# Side-chain swaps in an antibody Fv against a DUF982 protein

The starting design is an antibody Fv modelled against a mostly helical patch of a DUF982 domain-containing protein.

Target sequence: MENGPDKGFQQPVVISLDQGGEPIAVRNTRQATDLLLTQWPARRGPRHRDAVDACLKVLDGHRSTVDARNAFIEAAEEAGILVGESAH

Starting design: VH: EVQLVESGGGVVQPGRSLRLSCAASGFNLDLSLMHWVRQAPGKGLEWVAVIKLFSLGKYYADSVKGRFTISRDNSKSTLYLQMNNLRAEDTAVYYCARQSFVLKDGYYTLVSGFPYWGQGTLVTVSS VL: QSVLTQPPSVSAAPGQKVTISCSGSSSNFASKLVSWYQQLPGTAPKLLIYDNDDRPSGIPDRFSGSKSGTSATLGITGLQTGDEADYYCGTGDDNGRYYVFGGGTKLTVL

Predicted complex (target, then binder):
């Protein structure tokens, strides 16, 4: 059964888009999608594409926000912008 | 398949308000950056406003800040431009335009321009 | 407050090549991606080139784009009378928060 969009991650993921830039707390799939598609660093790899795919499937009702959050963390690690393990 | 159709243009007096609509079909409106662009008669293109994915950001040209508001209602598949305190220099054809993503070299990339446009709606501000 | 400068007009004979320039006034123009649009009389603009040199599906390869330093160029080869139009360059920020068009260039095919 498709629930309406799950508005929030269980816990935020904290990233920093630039070296020394302000941390961003990423709280939901819509925010993650916007970051991945419009603000992500130029250095992109296969985890970036996986994260976009996961987020789009969550927004379409076909995957859970846990899956999107996990894929987003892996993309942030790949890009070197993940700030912490249990990001708020 | 993608269609954008503007409506709501007309003749109005200076100082009045007008709301433009852009009916969208063939895509998810929330997953696009949507723009308004205007063109005064005999003049070039002037960018007016953008609304980002999921309405997470709205940005305006200096010439319209504080007077115009971009918005959308994804359930009605409709983009709006609320234009307040209209002036003669706002006379133009108003286009809605869609900025979208492509898969380029294995990665999603925001197209640097607008691949989709409506046909425009004319706004005339005259006394 | 970026300004994109284009020549007001260019002309060439059918079958020839023409180039249209677009120069940016801002210090960060070199890092920006440029798009080009064709506007036939009485119609909406049509995207010809994005990301400096990429063509959308359906745009023939006689339209080309390039960018070097503070200048971008649209090239059109094999000119046809149907190419008479206004041509605009455009650029925005990487995050989709603003956009600006050049003043436009009228192409006449003589």
């Amino acid at each position: 059964m498709e629930n309406g969009p799950d508005k929030g991650f269980q816990q935020p993921v904290v990233i920093s888009l630039d070296q020394g830039g302000e941390p961003i707390a990423v709280r939901n799939t819509r925010q993650a999608t916007d970051l991945l598609l419009t603000q992500w660093p130029a250095r992109r790899g296969p985890r970036h594409r996986d994260a976009v795919d996961a987020c789009l499937k969550v927004l379409d009702g076909h995957r859970s926000t846990v899956d999107a959050r996990n894929a987003f963390i892996e993309a942030a690690e790949e890009a070197g912008i993940l700030v912490g393990e249990s990001a708020h | 398949e993608v269609q954008l159709v503007e409506s709501g243009g007309g003749v109005v007096q200076p100082g009045r308000s007008l709301r433009l609509s852009c009916a969208a079909s063939g895509f998810n409106l929330d997953l696009s950056l949507m723009h308004w662009v205007r063109q005064a008669p005999g003049k070039g293109l002037e960018w007016v406003a953008v609304i980002k994915l999921f309405s997470l950001g709205k940005y305006y040209a200096d010439s319209v800040k504080g007077r115009f508001t971009i918005s959308r209602d994804n359930s009605k598949s409709t983009l709006y431009l609320q234009m307040n305190n209209l002036r003669a220099e706002d006379t133009a054809v108003y286009y809605c335009a869609r900025q979208s993503f492509v898969l380029k070299d294995g990665y999603y990339t925001l197209v640097s321009g607008f691949p989709y446009w409506g046909q425009g709606t004319l706004v005339t501000v005259s006394s | 407050q970026s300004v994109l400068t284009q020549p007001p007009s260019v002309s060439a004979a059918p079958g020839q090549k023409v180039t249209i320039s677009c120069s940016g006034s801002s210090s960060n123009f070199a890092s920006k991606l440029v798009s080009w649009y064709q506007q036939l009389p009485g119609t909406a603009p049509k995207l010809l080139i994005y990301d400096n040199d990429d063509r959308p599906s359906g745009i023939p390869d006689r339209f080309s784009g390039s960018k070097s330093g503070t200048s971008a160029t649209l090239g059109i080869t094999g000119l046809q009378t149907g190419d008479e139009a206004d041509y605009y360059c455009g650029t925005g920020d990487d995050n989709g928060r603003y956009y600006v068009f050049g003043g436009g260039t009228k192409l006449t095919v003589l």

Residues are numbered sequentially along each chain, and binder residues are marked VH or VL. In CDR-H2, VH Lys52, Leu53 and Leu56 gather around target Asp34, while VH Phe54 lies against target Arg30, Thr33 and Leu59. In CDR-H3, VH Phe101, Leu103, Tyr107 and Tyr108 cover a surface running from target Leu37 to Asp53. VH Leu31 meets target Leu56, and VL Asn95 meets target Gln39.

All structures here, and all gains, losses and ties, are computed estimates rather than measurements.

## Step 1: VH Phe54His

This swap is expected to reduce affinity. The phenylalanine rests against target Arg30, Thr33 and Leu59, whereas the histidine variant cannot be placed reliably. A smaller, more polar ring is probably a poorer partner for the nonpolar parts of these side chains.

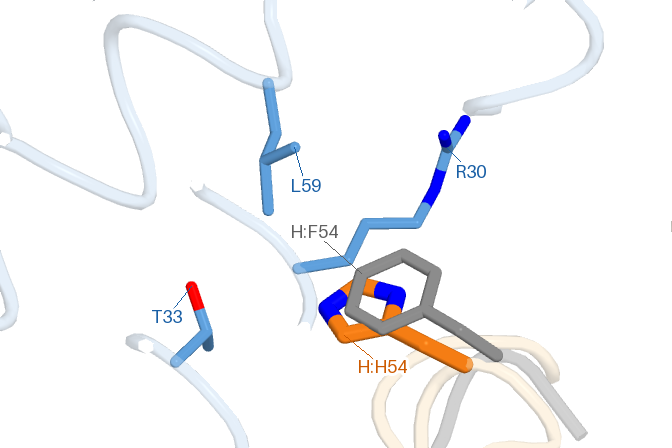
VH Phe54His beside target Arg30, Thr33 and Leu59, with the old side chain gray, the new one orange and target residues blue. The close-ups each come from a single predicted structure, whose polar contacts are dashed; the discussion ignores those that don't recur across predictions.

## Step 2: VH Leu31Phe/Leu56Ile

Predicted binding is weaker. Beforehand, VH Leu31 touches target Leu56 and VH Leu56 touches target Asp34; afterward, the pose is uncertain. Either the added bulk or the branch nearer the backbone could disturb the fit.

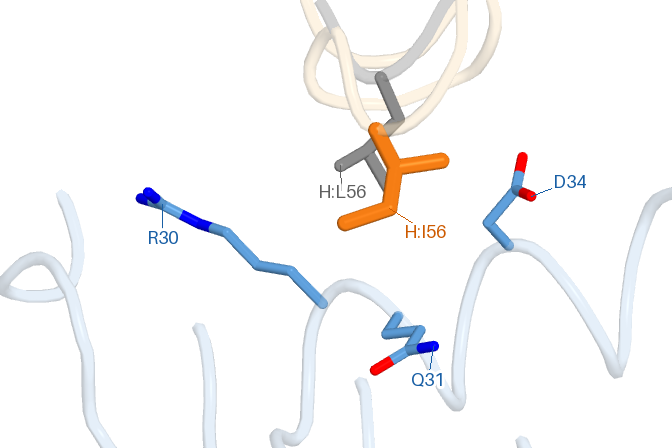
VH Leu56Ile with target Arg30, Gln31 and Asp34.

## Step 3: VH Leu56Asn/Tyr108Phe

The pair is inferior by the score. VH Tyr108 nestles against target Leu37, Arg49 and Val52, hydrogen-bonds to Asp53 and makes a backbone hydrogen bond with Arg44. Phenylalanine lacks the hydroxyl suited to that aspartate, while asparagine puts a polar group at VH 56. Without a dependable model of the complex, either remains a possible cause.

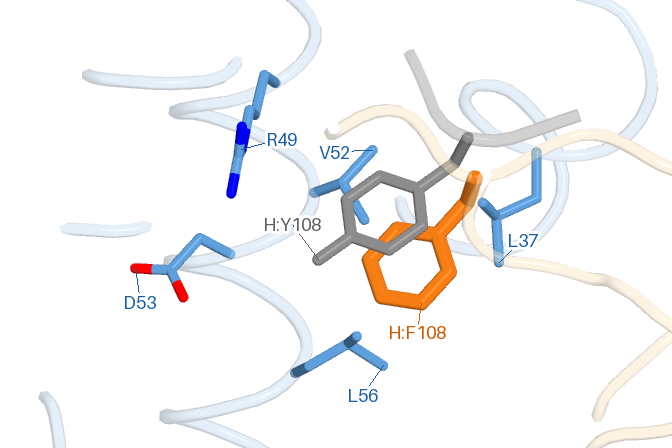
VH Tyr108Phe with target Leu37, Arg49, Val52, Asp53 and Leu56.

## Step 4: VH Leu33Val

Predicted binding is essentially unchanged, and the swap is not kept. Both side chains only graze target Thr38. Elsewhere, VH Lys52 trades its salt bridge with target Asp34 for simple contact, and VH Leu53 gains a backbone hydrogen bond to that residue. VH Tyr107 reaches target Pro46, while VL Asn95 leaves target Gln39. These shifts appear to balance.

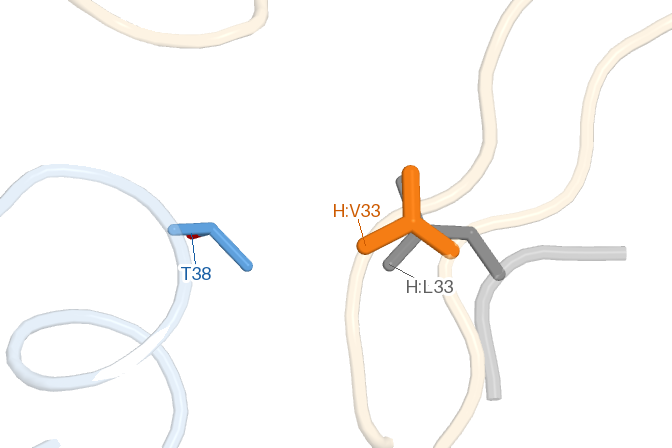
VH Leu33Val with target Thr38.

## Step 5: VH Phe101Leu/Tyr108His

By the score, this pair is about level with the start, which remains the working design. VH Leu101 keeps target Leu37 but gives up Thr38, and VH His108 lies against target Val52 and Leu56 without the tyrosine's hydrogen bonds. VH Leu31 and Leu103 lose their contacts. However, VH Leu33 and Leu110 take over target Thr38, and VH Tyr107 moves from target Arg44 to Arg49, which may compensate.

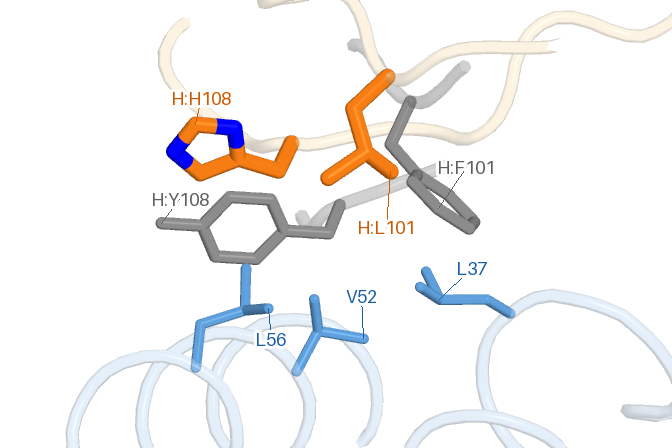
VH Phe101Leu/Tyr108His with target Leu37, Val52 and Leu56, the old binder overlaid on the new pose.

## Step 6: VH Leu56Tyr/Tyr108Ser

Together these swaps are expected to reduce affinity. Serine seems too short to span target Leu37, Arg49 and Val52 as VH Tyr108 does, and VH 56 grows bulkier beside target Asp34. The variant has no trustworthy pose, and the two effects cannot be separated.

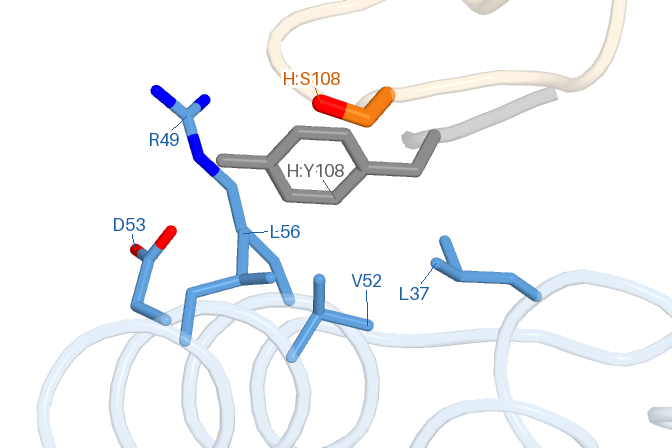
VH Tyr108Ser with target Leu37, Arg49, Val52, Asp53 and Leu56, the variant overlaid on the earlier design's pose.

## Step 7: VH Gly106Tyr

Predicted binding is much stronger, and this becomes the working design. The glycine only brushes target Arg49, but the tyrosine lies against Pro46 in the target's loop. VH Tyr107 also gains contact with target His48, and VH Tyr108 adds a backbone hydrogen bond to it. Aromatic rings pair well with proline, and replacing a flexible glycine may also steady CDR-H3.

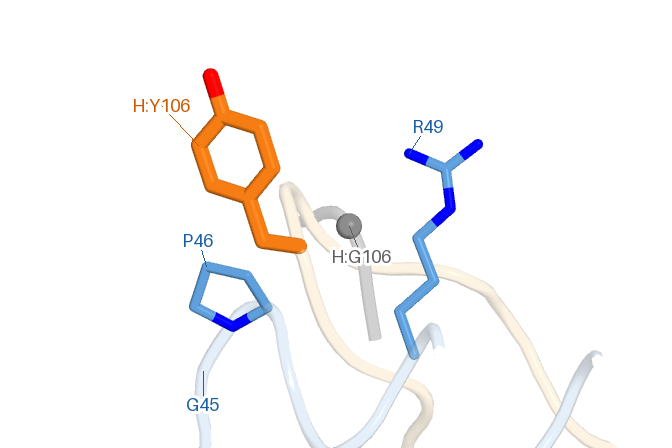
VH Gly106Tyr with target Gly45, Pro46 and Arg49.

## Step 8: VH Tyr106Gly/Tyr107Leu

This variant is inferior to the new working design by the score. The restored glycine makes a backbone hydrogen bond to target Arg49 but loses Pro46. VH Leu107 retains target Arg44 and Gly45 without reaching His48, and the bond from VH Tyr108 to that histidine disappears. Losing the contacts gained in step 7 plausibly explains the decline.

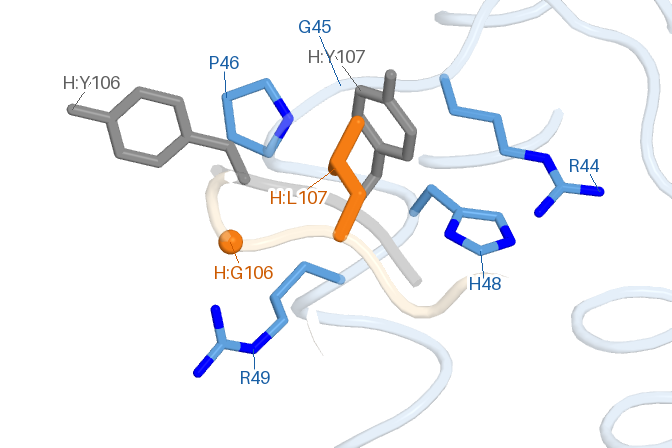
VH Tyr106Gly/Tyr107Leu with target Arg44, Gly45, Pro46, His48 and Arg49.

## Step 9: VH Leu103Trp/VL Asp94Thr

The combination is expected to reduce affinity sharply. In the working design, VH Leu103 leans on target Arg49 and VL Asp94 skims target Thr38; the variant's placement is unresolved. Tryptophan may be too large here, although removing the VL charge could also matter.

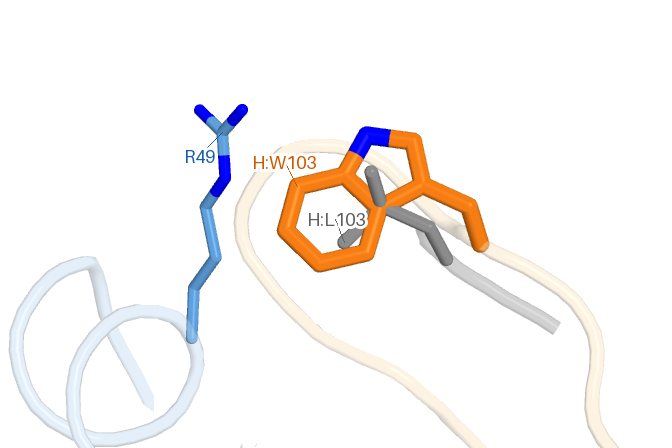
VH Leu103Trp with target Arg49.

## Step 10: VH Lys52Trp/Leu103Val

Predicted binding is far weaker. VH Lys52 forms a salt bridge with target Asp34 and both touches and hydrogen-bonds to Thr38. Tryptophan replaces that flexible, charged chain with rigid bulk, while valine shortens the reach of VH 103 toward target Arg49. Both could hurt, but no reliable pose shows how.

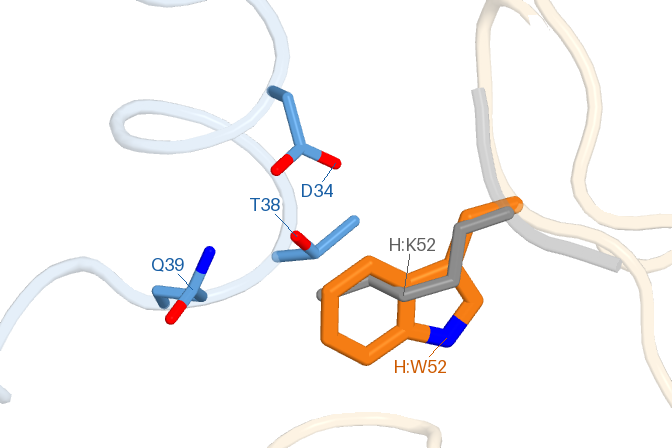
VH Lys52Trp with target Asp34, Thr38 and Gln39.

## Step 11: VH Tyr106Gly/VL Ala30Gly

By the score, this pair is markedly inferior. VH Gly106 again exchanges target Pro46 for a backbone hydrogen bond to Arg49, and VH Tyr107 and Tyr108 let go of target His48. This fits step 7. VL 30 has no consistent target contact in either form, though an indirect cost is possible.

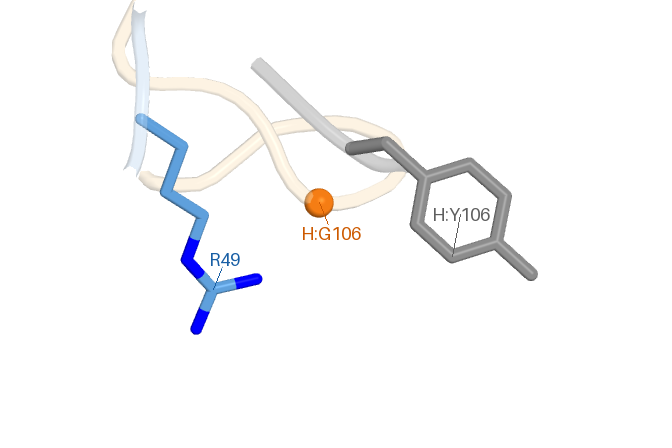
VH Tyr106Gly with target Arg49, the old binder overlaid on the new pose.

## Step 12: VH Phe101Met

Methionine is expected to reduce affinity. It keeps the phenylalanine's contact with target Leu37 but loses Thr38, suggesting that a broad ring covers this helix surface better. Leucine loses the same contact in step 5, but there other residues move in.

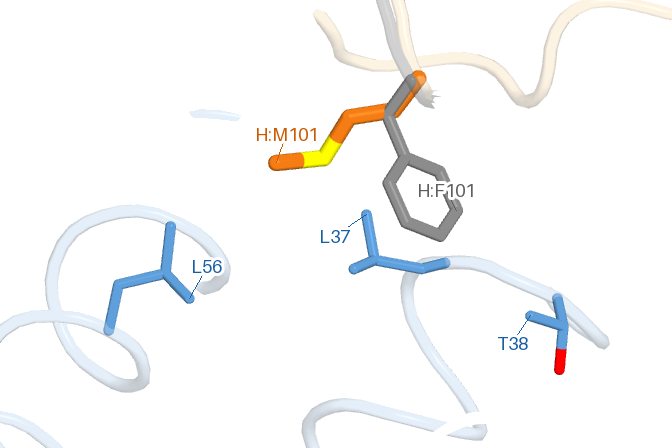
VH Phe101Met with target Leu37, Thr38 and Leu56.

## Step 13: VH Leu56Phe/VL Arg97Asp

Predicted binding is stronger, and both swaps join the working design. Where leucine meets only target Asp34, VH Phe56 spreads over Arg30, Gln31 and Asp34. VL Asn95 picks up target Thr38, although VH Lys52 loses its salt bridge and VH Phe54 slips off target Thr33. Wider coverage is a plausible cause, but the charge reversal at VL 97 may contribute even without steady contact.

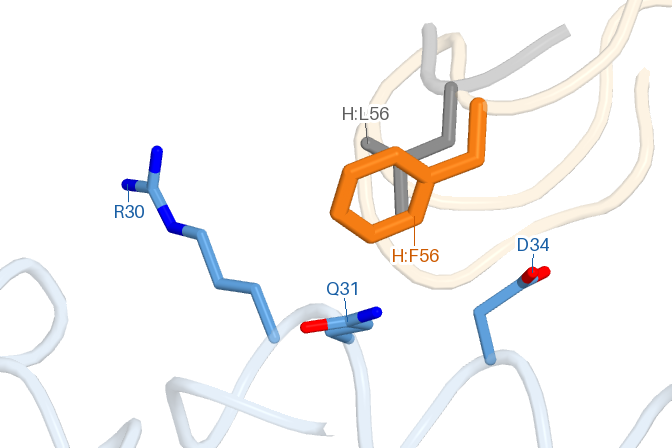
VH Leu56Phe with target Arg30, Gln31 and Asp34.

## Step 14: VH Phe101His

This swap is expected to reduce affinity greatly. Histidine still touches target Leu37 and even hydrogen-bonds to its backbone, but contact with Thr38 is gone. The new bond apparently cannot repay the lost nonpolar contact and the cost of burying a polar ring.

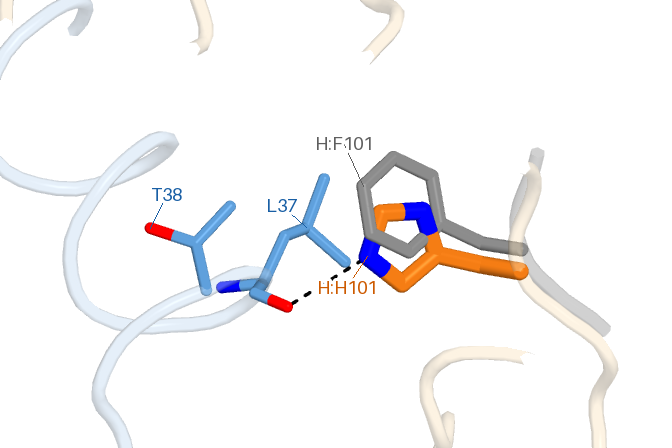
VH Phe101His with target Leu37 and Thr38.

## Step 15: VH Val102Glu/VL Gly96Asn

The pair is superior by the score and is carried forward. Neither original residue holds a target contact, nor does VH Glu102, and VL Asn96 merely grazes target Thr38. Elsewhere, VH Leu53 reaches target Thr38 as VH Lys52 and VL Asn95 stop resting against it. VH Phe54 regains target Thr33, and VH Asp105 adds a backbone hydrogen bond to target Arg49. The swapped residues' own contacts do not explain the gain, which may be indirect.

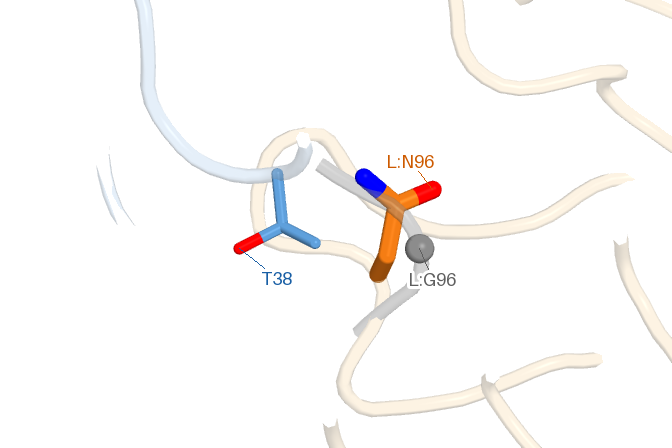
VL Gly96Asn with target Thr38.

## Step 16: VH Phe54Tyr/Leu103Ile

Predicted binding is much weaker. VH Tyr54 keeps target Arg30 but loses Thr33 and Leu59, and VH Leu31 parts from target Leu56. VH Ile103 still meets target Arg49. The contacts suggest that a hydroxyl fits poorly at VH 54, in line with step 1, though the isoleucine may share the cost.

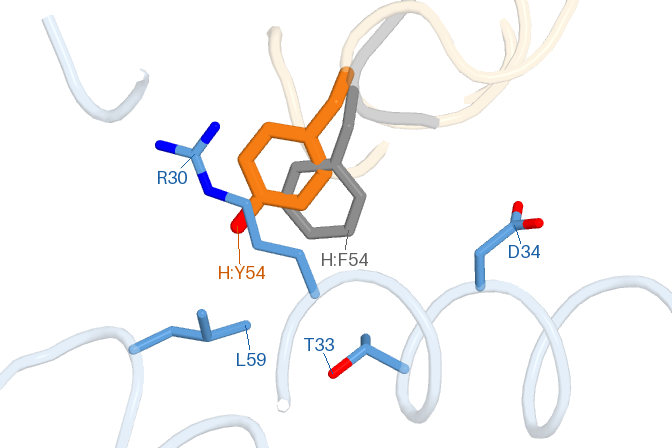
VH Phe54Tyr with target Arg30, Thr33, Asp34 and Leu59.

## Step 17: VH Leu103Gln/Tyr108Asn

This variant is far inferior by the score. VH Gln103 scarcely reaches target Arg49. VH Asn108 keeps target Leu37 and the backbone bond to Arg44, but loses Arg49, Val52 and the bonds to His48 and Asp53. Together, the polar replacements seem to strip away the cover around the arginine.

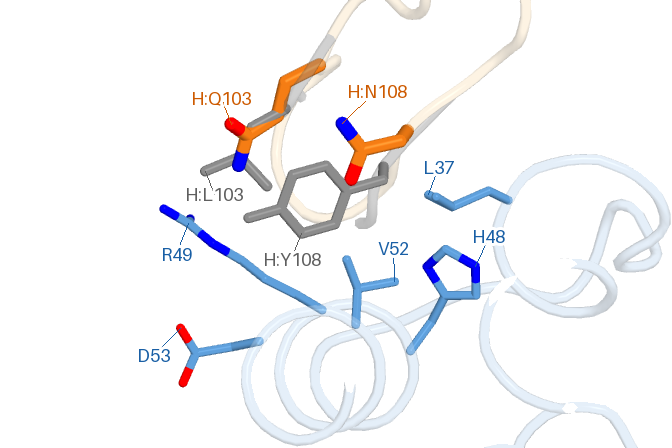
VH Leu103Gln/Tyr108Asn with target Leu37, His48, Arg49, Val52 and Asp53.

## The final design

The best design is the one from step 15, carrying VH Leu56Phe/Val102Glu/Gly106Tyr and VL Gly96Asn/Arg97Asp. Its predicted binding is much stronger than the start's, and its interface is modelled with confidence.

Final sequences: VH: EVQLVESGGGVVQPGRSLRLSCAASGFNLDLSLMHWVRQAPGKGLEWVAVIKLFSFGKYYADSVKGRFTISRDNSKSTLYLQMNNLRAEDTAVYYCARQSFELKDYYYTLVSGFPYWGQGTLVTVSS VL: QSVLTQPPSVSAAPGQKVTISCSGSSSNFASKLVSWYQQLPGTAPKLLIYDNDDRPSGIPDRFSGSKSGTSATLGITGLQTGDEADYYCGTGDDNNDYYVFGGGTKLTVL

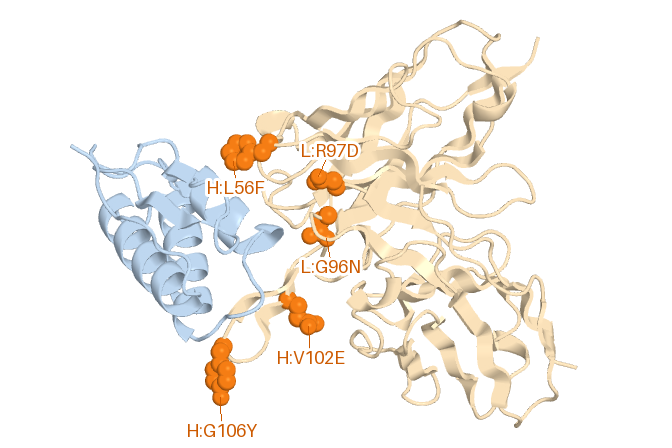
The whole final complex, with the target pale blue, the binder pale orange and side chains that differ from the start as orange spheres.

## What this target wants

The predictions favor aromatic side chains spread over the target's helices and adjoining loop. The clearest gain comes from tyrosine at VH 106, against target Pro46, with VH Tyr107 and Tyr108 engaging His48. Single swaps also support phenylalanine at VH 54, near target Thr33 and Leu59, and at VH 101, across target Leu37 and Thr38.

Paired swaps give less certain support for phenylalanine at VH 56, leucine at VH 103 beside target Arg49, and tyrosine at VH 108, where it combines broad contact with a hydrogen bond to target Asp53. Histidine at VH 108 is tolerated alongside VH Leu101, and the salt bridge from VH Lys52 appears dispensable.

The predictions disfavor glycine at VH 106, more polar rings at VH 54, and histidine or methionine at VH 101. Combinations that put tryptophan at VH 52 or 103, or a small polar residue at VH 108, also fare poorly. On this surface, an added hydrogen bond is not expected to make up for lost aromatic contact.